The target is an Hpt domain-containing protein from Victivallis, and the sequence used may represent just one domain of it. The binding site is largely helical and mixes hydrophobic side chains with acidic and other polar ones.

Target sequence: MKEMIVAYIRDNMGLDEEFAGELIDDYRSTITEYIGKAHAAIEASDAAEMRRIGHTIKGFSANIGAEPVRVLGLKLQEAGEAGDVAAGSGLVEEIEGAISAL

The binder is a nanobody of 118 residues, which starts as: EVQLQESGGGLVQAGGSLRLSCAASGSISINSILGWYRQAPGKQREVVAVILISGRLVYVDSVKGRFTISRDNAKNTVYLQMNSLKPEDTAVYYCNVYDLDTGDRGEWGKGTLVTVSS

This is the structural model for those sequences.
Amino acid sequence: MKEMIVAYIRDNMGLDEEFAGELIDDYRSTITEYIGKAHAAIEASDAAEMRRIGHTIKGFSANIGAEPVRVLGLKLQEAGEAGDVAAGSGLVEEIEGAISAL
Amino acid sequence: EVQLQESGGGLVQAGGSLRLSCAASGSISINSILGWYRQAPGKQREVVAVILISGRLVYVDSVKGRFTISRDNAKNTVYLQMNSLKPEDTAVYYCNVYDLDTGDRGEWGKGTLVTVSS
Repeated sequence: MKEMIVAYIRDNMGLDEEFAGELIDDYRSTITEYIGKAHAAIEASDAAEMRRIGHTIKGFSANIGAEPVRVLGLKLQEAGEAGDVAAGSGLVEEIEGAISAL
Repeated sequence: EVQLQESGGGLVQAGGSLRLSCAASGSISINSILGWYRQAPGKQREVVAVILISGRLVYVDSVKGRFTISRDNAKNTVYLQMNSLKPEDTAVYYCNVYDLDTGDRGEWGKGTLVTVSS
């Protein structure tokens, strides 16, 4: 995943490898923040908030080329749209695992 | 939606200083990367400095310690303070924004010319 993200950032943003590394670190920190918000939304059974968080994770991930996380964010968004808060915990754990591998 | 206009370029002797400004019209998303780029004659445009979403500042090695990127949110303006200028800094300087929410890069403007004479 990391190599694809670096190539995407270079090709679409014009940022070299050093800048791409800094952007990836910033992205990890941002998604980690949204992971925390997702846990809180799930604990509160707040499907609407879970949907919003899923949408945000999907968008950030698409725009830096983090396709595996984009797919998970979309699934989290869809679970929130369906009111299926129970599905959210597993999806958030998958997102956390994907981010830790960066 | 966001329009950017560069200013502050000019002719300066080596060792001198200039401050470039980038005025934005319209709202810049909080999830945007703001940056200064430059294009020297016969070369491709390169990144000079960026402000990341976290507020972290990143510089190309050739300008570290000499250039400082900053922004003033109240004025909706991004700055590039250029000190200890060298002839190799001669280029047209551009600012740009990349919106991580939309994946949109702003349109490149005309830029502002910086000429550093030896």

Residues are numbered sequentially along each chain, not by an antibody scheme. All structures and binding outcomes here are computed predictions rather than laboratory measurements.

In the starting model, the binder's CDR2 meets target F19, E22 and D26, its CDR1 lies against target L23 and F60, and its CDR3 reaches target N12, M13, F60 and N63. This design is the first lead, and each step is made from the current lead.

When T102Q and G103Q are introduced into CDR3, predicted binding is weakened. Both original residues only graze target N63, and the variant cannot be placed reliably on the target, so contacts do not explain the loss. The starting design is kept.

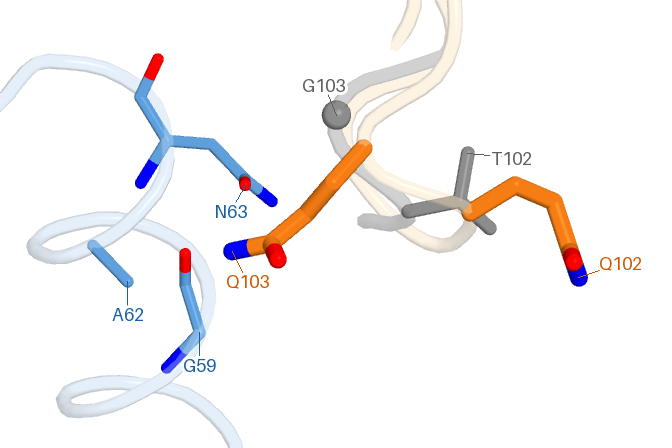
T102Q and G103Q near target G59, A62 and N63, overlaid on the earlier pose, with old side chains gray, new ones orange and target residues blue. Throughout, dashed lines are the polar contacts of just the one model drawn; the text counts only contacts that most of the models share.

With Y98P and R105L in CDR3, the binder is predicted to perform like the current lead. Proline gives up the tyrosine's packing on target M13 and its hydrogen bond to the target N63 backbone. Leucine loses the arginine's bond to the target N12 backbone but rests on N12 and M13. New contacts, from binder I53 to target Y27 and binder G103 to target Y8, may compensate. The pair is not adopted.

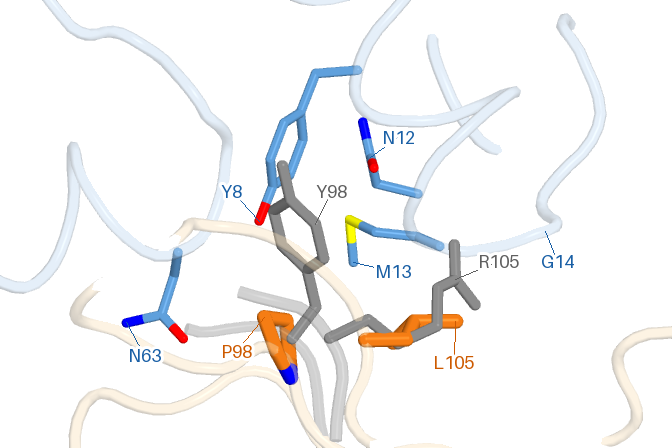
Y98P and R105L in the new pose, near target Y8, N12, M13 and N63.

The modelled interaction between the target and the Y98K variant suffers. No reliable pose emerges, but a flexible, charged lysine is plausibly a poor substitute for a ring lying against target M13. The current lead stands.

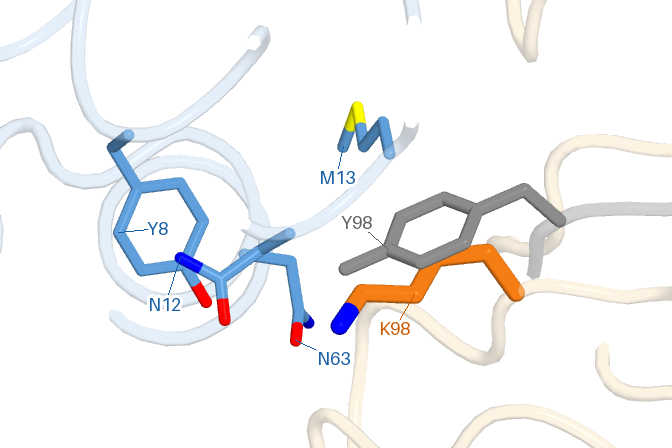
Y98K beside target Y8, N12, M13 and N63.

The S54N and L100Y double mutant is expected to bind less avidly than the current lead, and is dropped. In CDR2, S54 hydrogen-bonds to target D26 through both backbone and side chain, while L100 in CDR3 sits against target F60 and N63. Either larger replacement might crowd its site, though the variant's placement is too uncertain to tell.

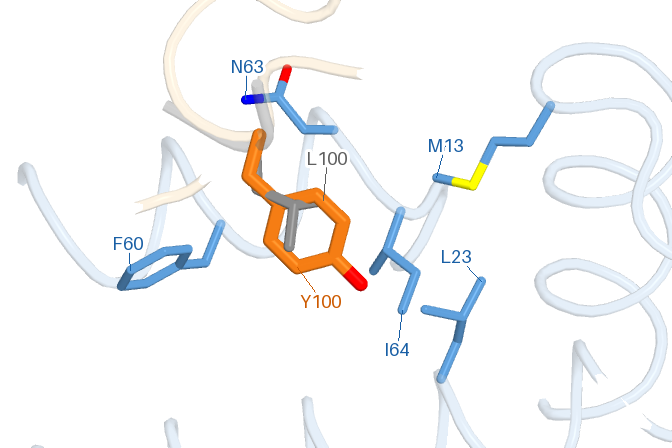
L100Y among target M13, L23, F60, N63 and I64.

If I53L is introduced into CDR2, binding is predicted to improve. The backbone hydrogen bond to target D26 persists, while binder Y37 gains packing on target L15 and binder R105 on target N12. Moving the side-chain branch away from the backbone may let the loop settle better, although the local contact does not show why. This variant becomes the current lead.

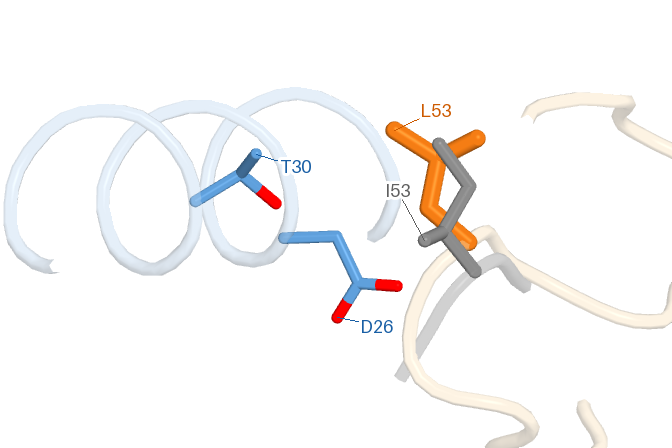
I53L next to target D26 and T30.

When N31R in CDR1 and Y98P in CDR3 are introduced, computed binding improves. R31 keeps the asparagine's packing on target F60 and adds a hydrogen bond to target Y34. P98 merely brushes target N63, where tyrosine engages target Y8, M13 and N63. The pose shifts, with binder I33 gaining a backbone bond to target N63 as binder L100 loses its own. Arginine's reach may help, but neither change is isolated, and both are carried forward.

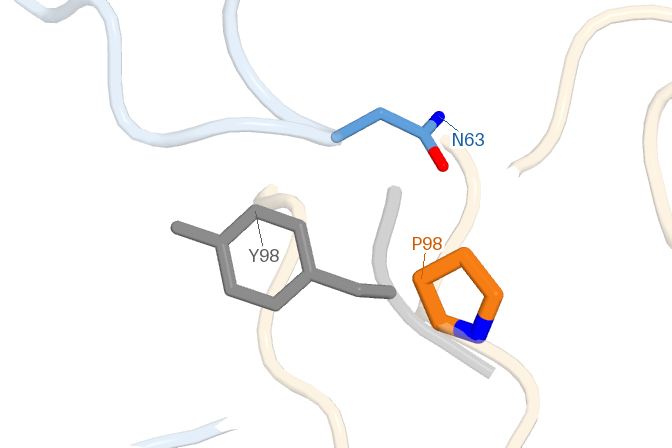
Y98P in the new pose, beside target N63.

With L100G, the binder performs like the current lead in the prediction. This CDR3 leucine now only skims target G59, so there is probably little to lose when glycine makes no lasting contact. Leucine is retained.

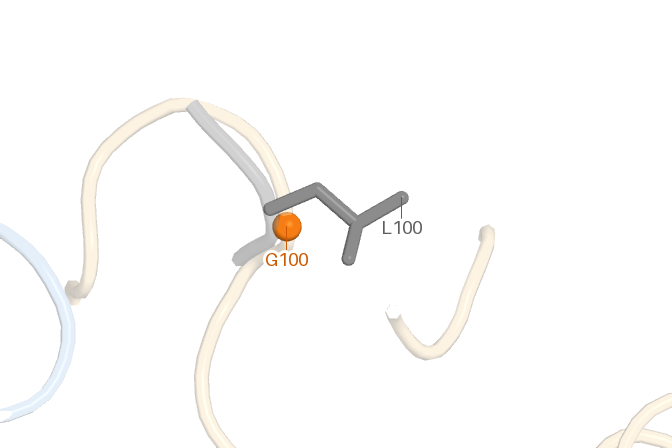
L100G, with no target residue near enough to be drawn.

The predicted interaction between the target and the variant carrying V58L and G103A benefits. In CDR2, the longer leucine extends the packing from target F19 to E22. In CDR3, alanine keeps the backbone bond to target Y8 and adds packing on Y8 and A62, as suits a small methyl group. The pose shifts again, and binder R31 trades its bond to target Y34 for one to the target H55 backbone. Both changes enter the current lead.

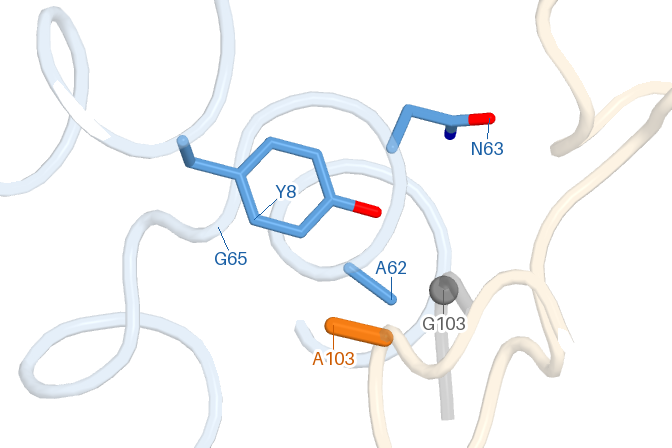
G103A near target Y8, A62, N63 and G65.

The P98K mutant is expected to bind far less avidly than the current lead. Lysine still touches target N63 and even adds a hydrogen bond to target Y8. However, binder V47 loses its backbone pairing with target M13, and binder R31 its bond to target H55. Accommodating lysine seems to cost more elsewhere than it gains locally, and proline stays.

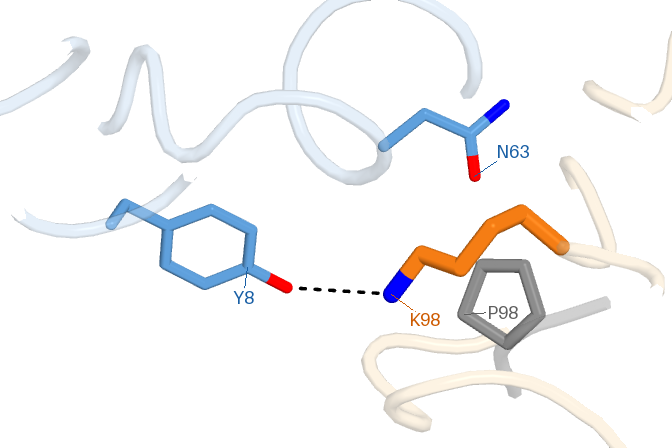
P98K in the new pose, beside target Y8 and N63.

If L34A and P98K are introduced, binding is predicted to weaken. Position 34 in CDR1 has no stable target contact with either side chain. Lysine adds packing on target M13, but the binder shifts and its R31 leaves target H55 and T56. The result resembles that of lysine alone, and neither change is kept.

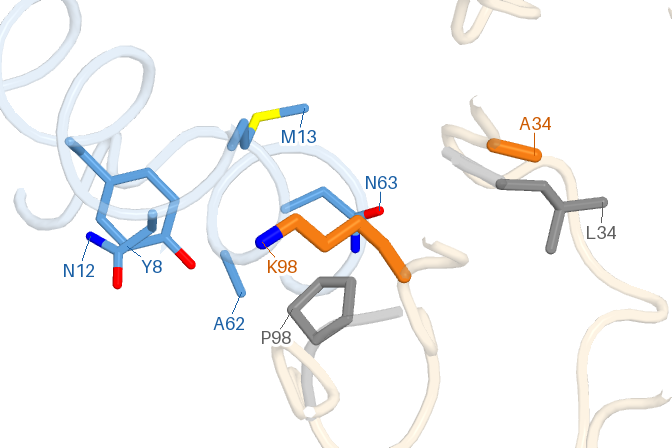
L34A and P98K, with target Y8, N12, M13, A62 and N63.

When L57T and L100G are introduced, modelled binding is weakened. Neither residue at CDR2 position 57 holds a target contact, while glycine removes the packing that L100 now makes on target G59. Binder V47 also loses target M13. L100G is neutral in an earlier lead, so the cost could come from L57T or from the new role of L100. The pair is discarded.

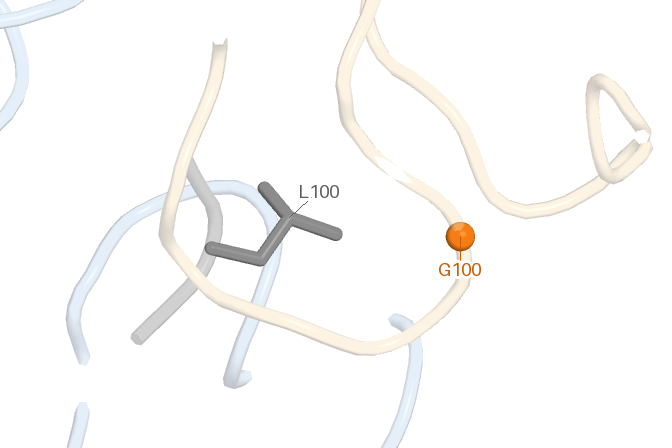
L100G in the new pose, with no target residue close enough to show.

With P98K and A103G, the binder is predicted to underperform the current lead by a wide margin. Lysine lies against target M13 and N63, but glycine loses the alanine's hold on target Y8 and A62. In the shifted pose, binder R31 also loses contacts with target H55, G59 and N63. The current lead is unchanged.

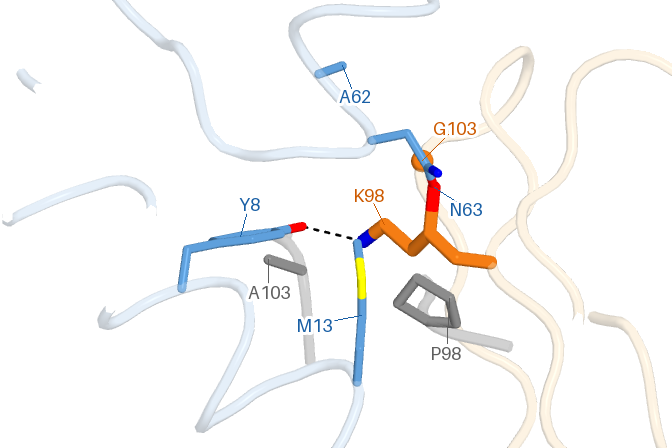
P98K and A103G in the new pose, near target Y8, M13, A62 and N63.

The computed interaction between the target and the variant carrying L52H and R105L suffers greatly. In the current lead, L52 of CDR2 rests on target L23 and D26, and binder R105 hydrogen-bonds to target Y8 and the N63 backbone. The variant has no dependable pose, but polar histidine may pack poorly, and a leucine side chain cannot donate hydrogen bonds. Both changes are set aside.

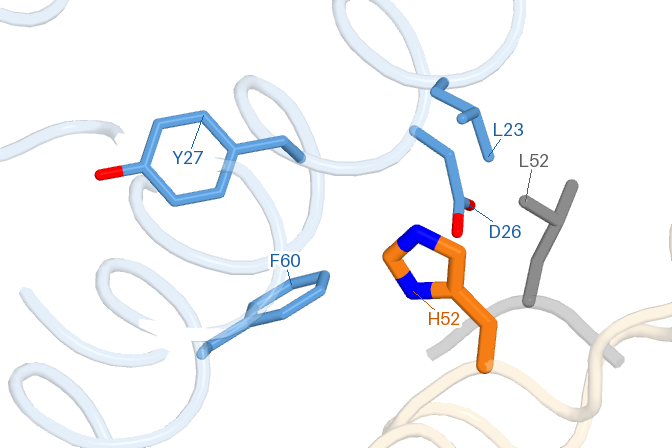
L52H among target L23, D26, Y27 and F60.

The A103G and R105L double mutant is expected to bind much less avidly, and is not retained. Both positions lose their hydrogen bonds and keep only glancing contacts, which a new salt bridge from binder R31 to target E33 does not offset. R105L is tolerated alongside Y98P in the starting design, so this stretch of CDR3 may matter more in the present pose.

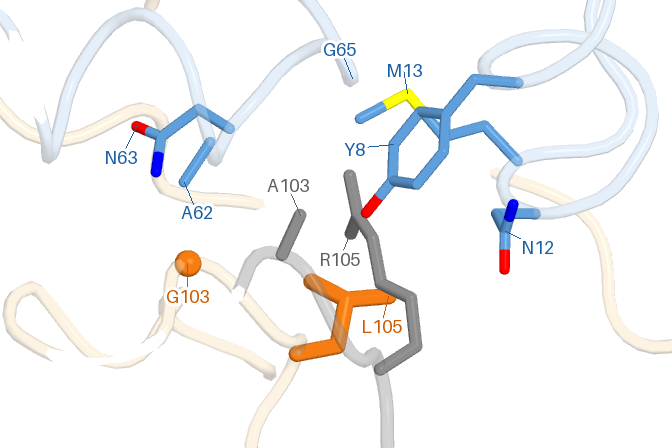
A103G and R105L near target Y8, N12, A62 and N63.

If L58I and A103G are introduced, predicted binding weakens. Isoleucine keeps target F19 but loses E22, and glycine keeps the backbone bond to target Y8 without the packing on Y8 and A62. The pose shifts, and binder R31 loses target H55 and G59. Reduced packing at either changed position could be responsible, and the current lead remains.

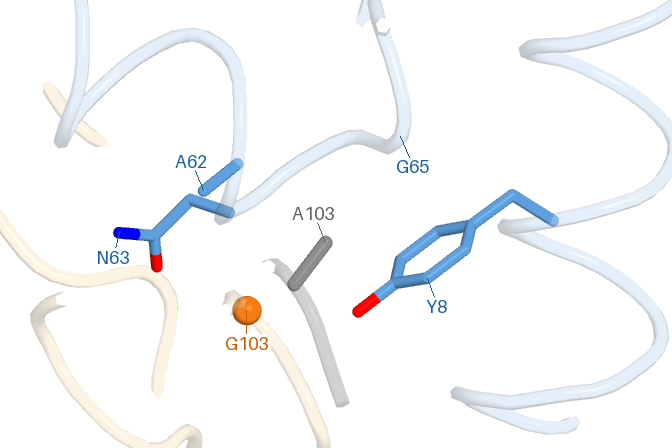
A103G beside target Y8, A62, N63 and G65.

When S54A and D101S are introduced, predicted binding is greatly weakened. Alanine lacks the hydroxyl that bonds to target D26, and serine lacks the charge with which D101 in CDR3 pairs with target K58. Either loss could matter, but the variant cannot be positioned with confidence. It is rejected.

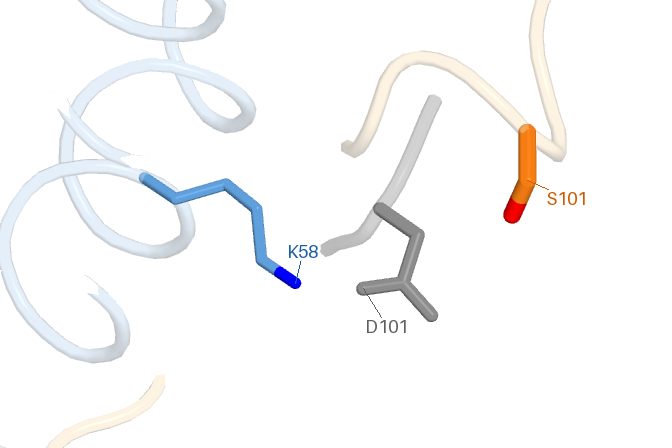
D101S overlaid on the earlier pose, near target K58.

With S32G and L52R, the binder is predicted to underperform the current lead. Position 32 in CDR1 only grazes target N63 before and after. R52 preserves the packing on target L23 and D26 and adds a salt bridge to E22, yet the pose shifts, binder R31 loses target H55, and binder I33 loses its packing on target N63. A favorable charge pair apparently does not outweigh these losses, and neither change is adopted.

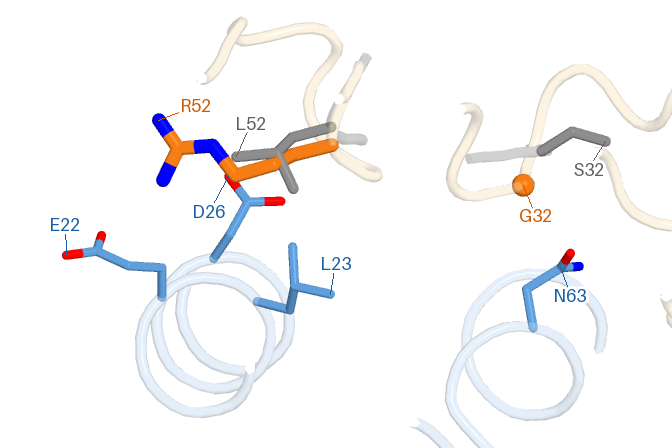
S32G and L52R with target E22, L23, D26 and N63.

The modelled interaction between the target and the variant carrying L52H and T102Q suffers severely. Binder T102 scarcely reaches target R70, whereas binder L52 sits against target L23 and D26. No trustworthy pose is found. Histidine is the likelier cause because both variants containing it fare so badly, but T102Q also appears in an earlier loss. The current lead is kept.

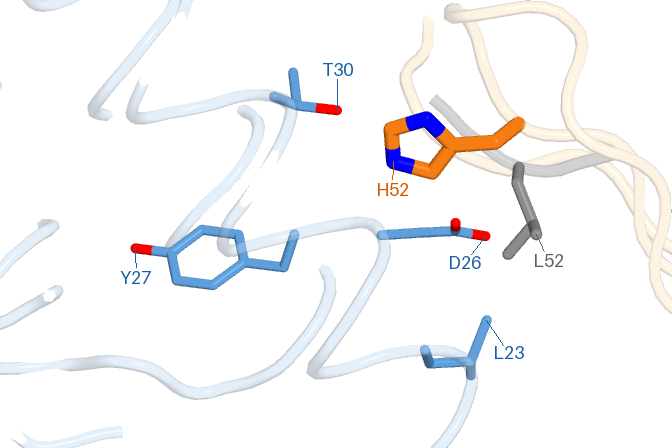
L52H near target L23, D26, Y27 and T30.

The best design overall carries N31R, I53L, V58L, Y98P and G103A. It is predicted to bind far better than the starting design, with a confidently modelled interface.

Final sequence: EVQLQESGGGLVQAGGSLRLSCAASGSISIRSILGWYRQAPGKQREVVAVILLSGRLLYVDSVKGRFTISRDNAKNTVYLQMNSLKPEDTAVYYCNVPDLDTADRGEWGKGTLVTVSS

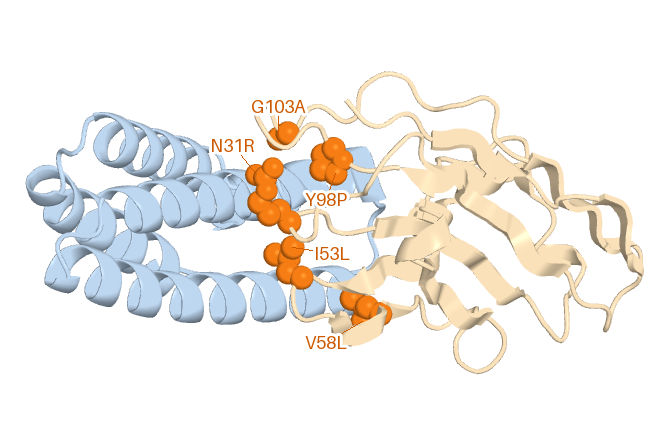
The final complex, with the target pale blue, the binder pale orange and the side chains that differ from the start as orange spheres.

The predictions favor a binder that combines hydrophobic packing with well-placed polar anchors. In CDR2, leucines at 52, 53 and 58 cover target F19, L23, T30 and F60, while binder S54 hydrogen-bonds to target D26 and binder R56 pairs with target E22. Framework Y37 and V47 hold target M13, and a long arginine at binder position 31 lies along the target from H55 to N63. In CDR3, the favored combination is proline at 98 against target N63, an acid at 101 facing target K58, and alanine at 103 with arginine at 105 engaging target Y8.

The clearest thing to avoid is lysine at binder position 98, which lowers predicted binding in every setting tried. On the weaker evidence of paired changes, the predictions also disfavor histidine or arginine at 52, replacing the serine at 54, glutamine at 102 and a return to glycine at 103. A new hydrogen bond or salt bridge appears to be of little use when it displaces contacts elsewhere, particularly those of binder R31.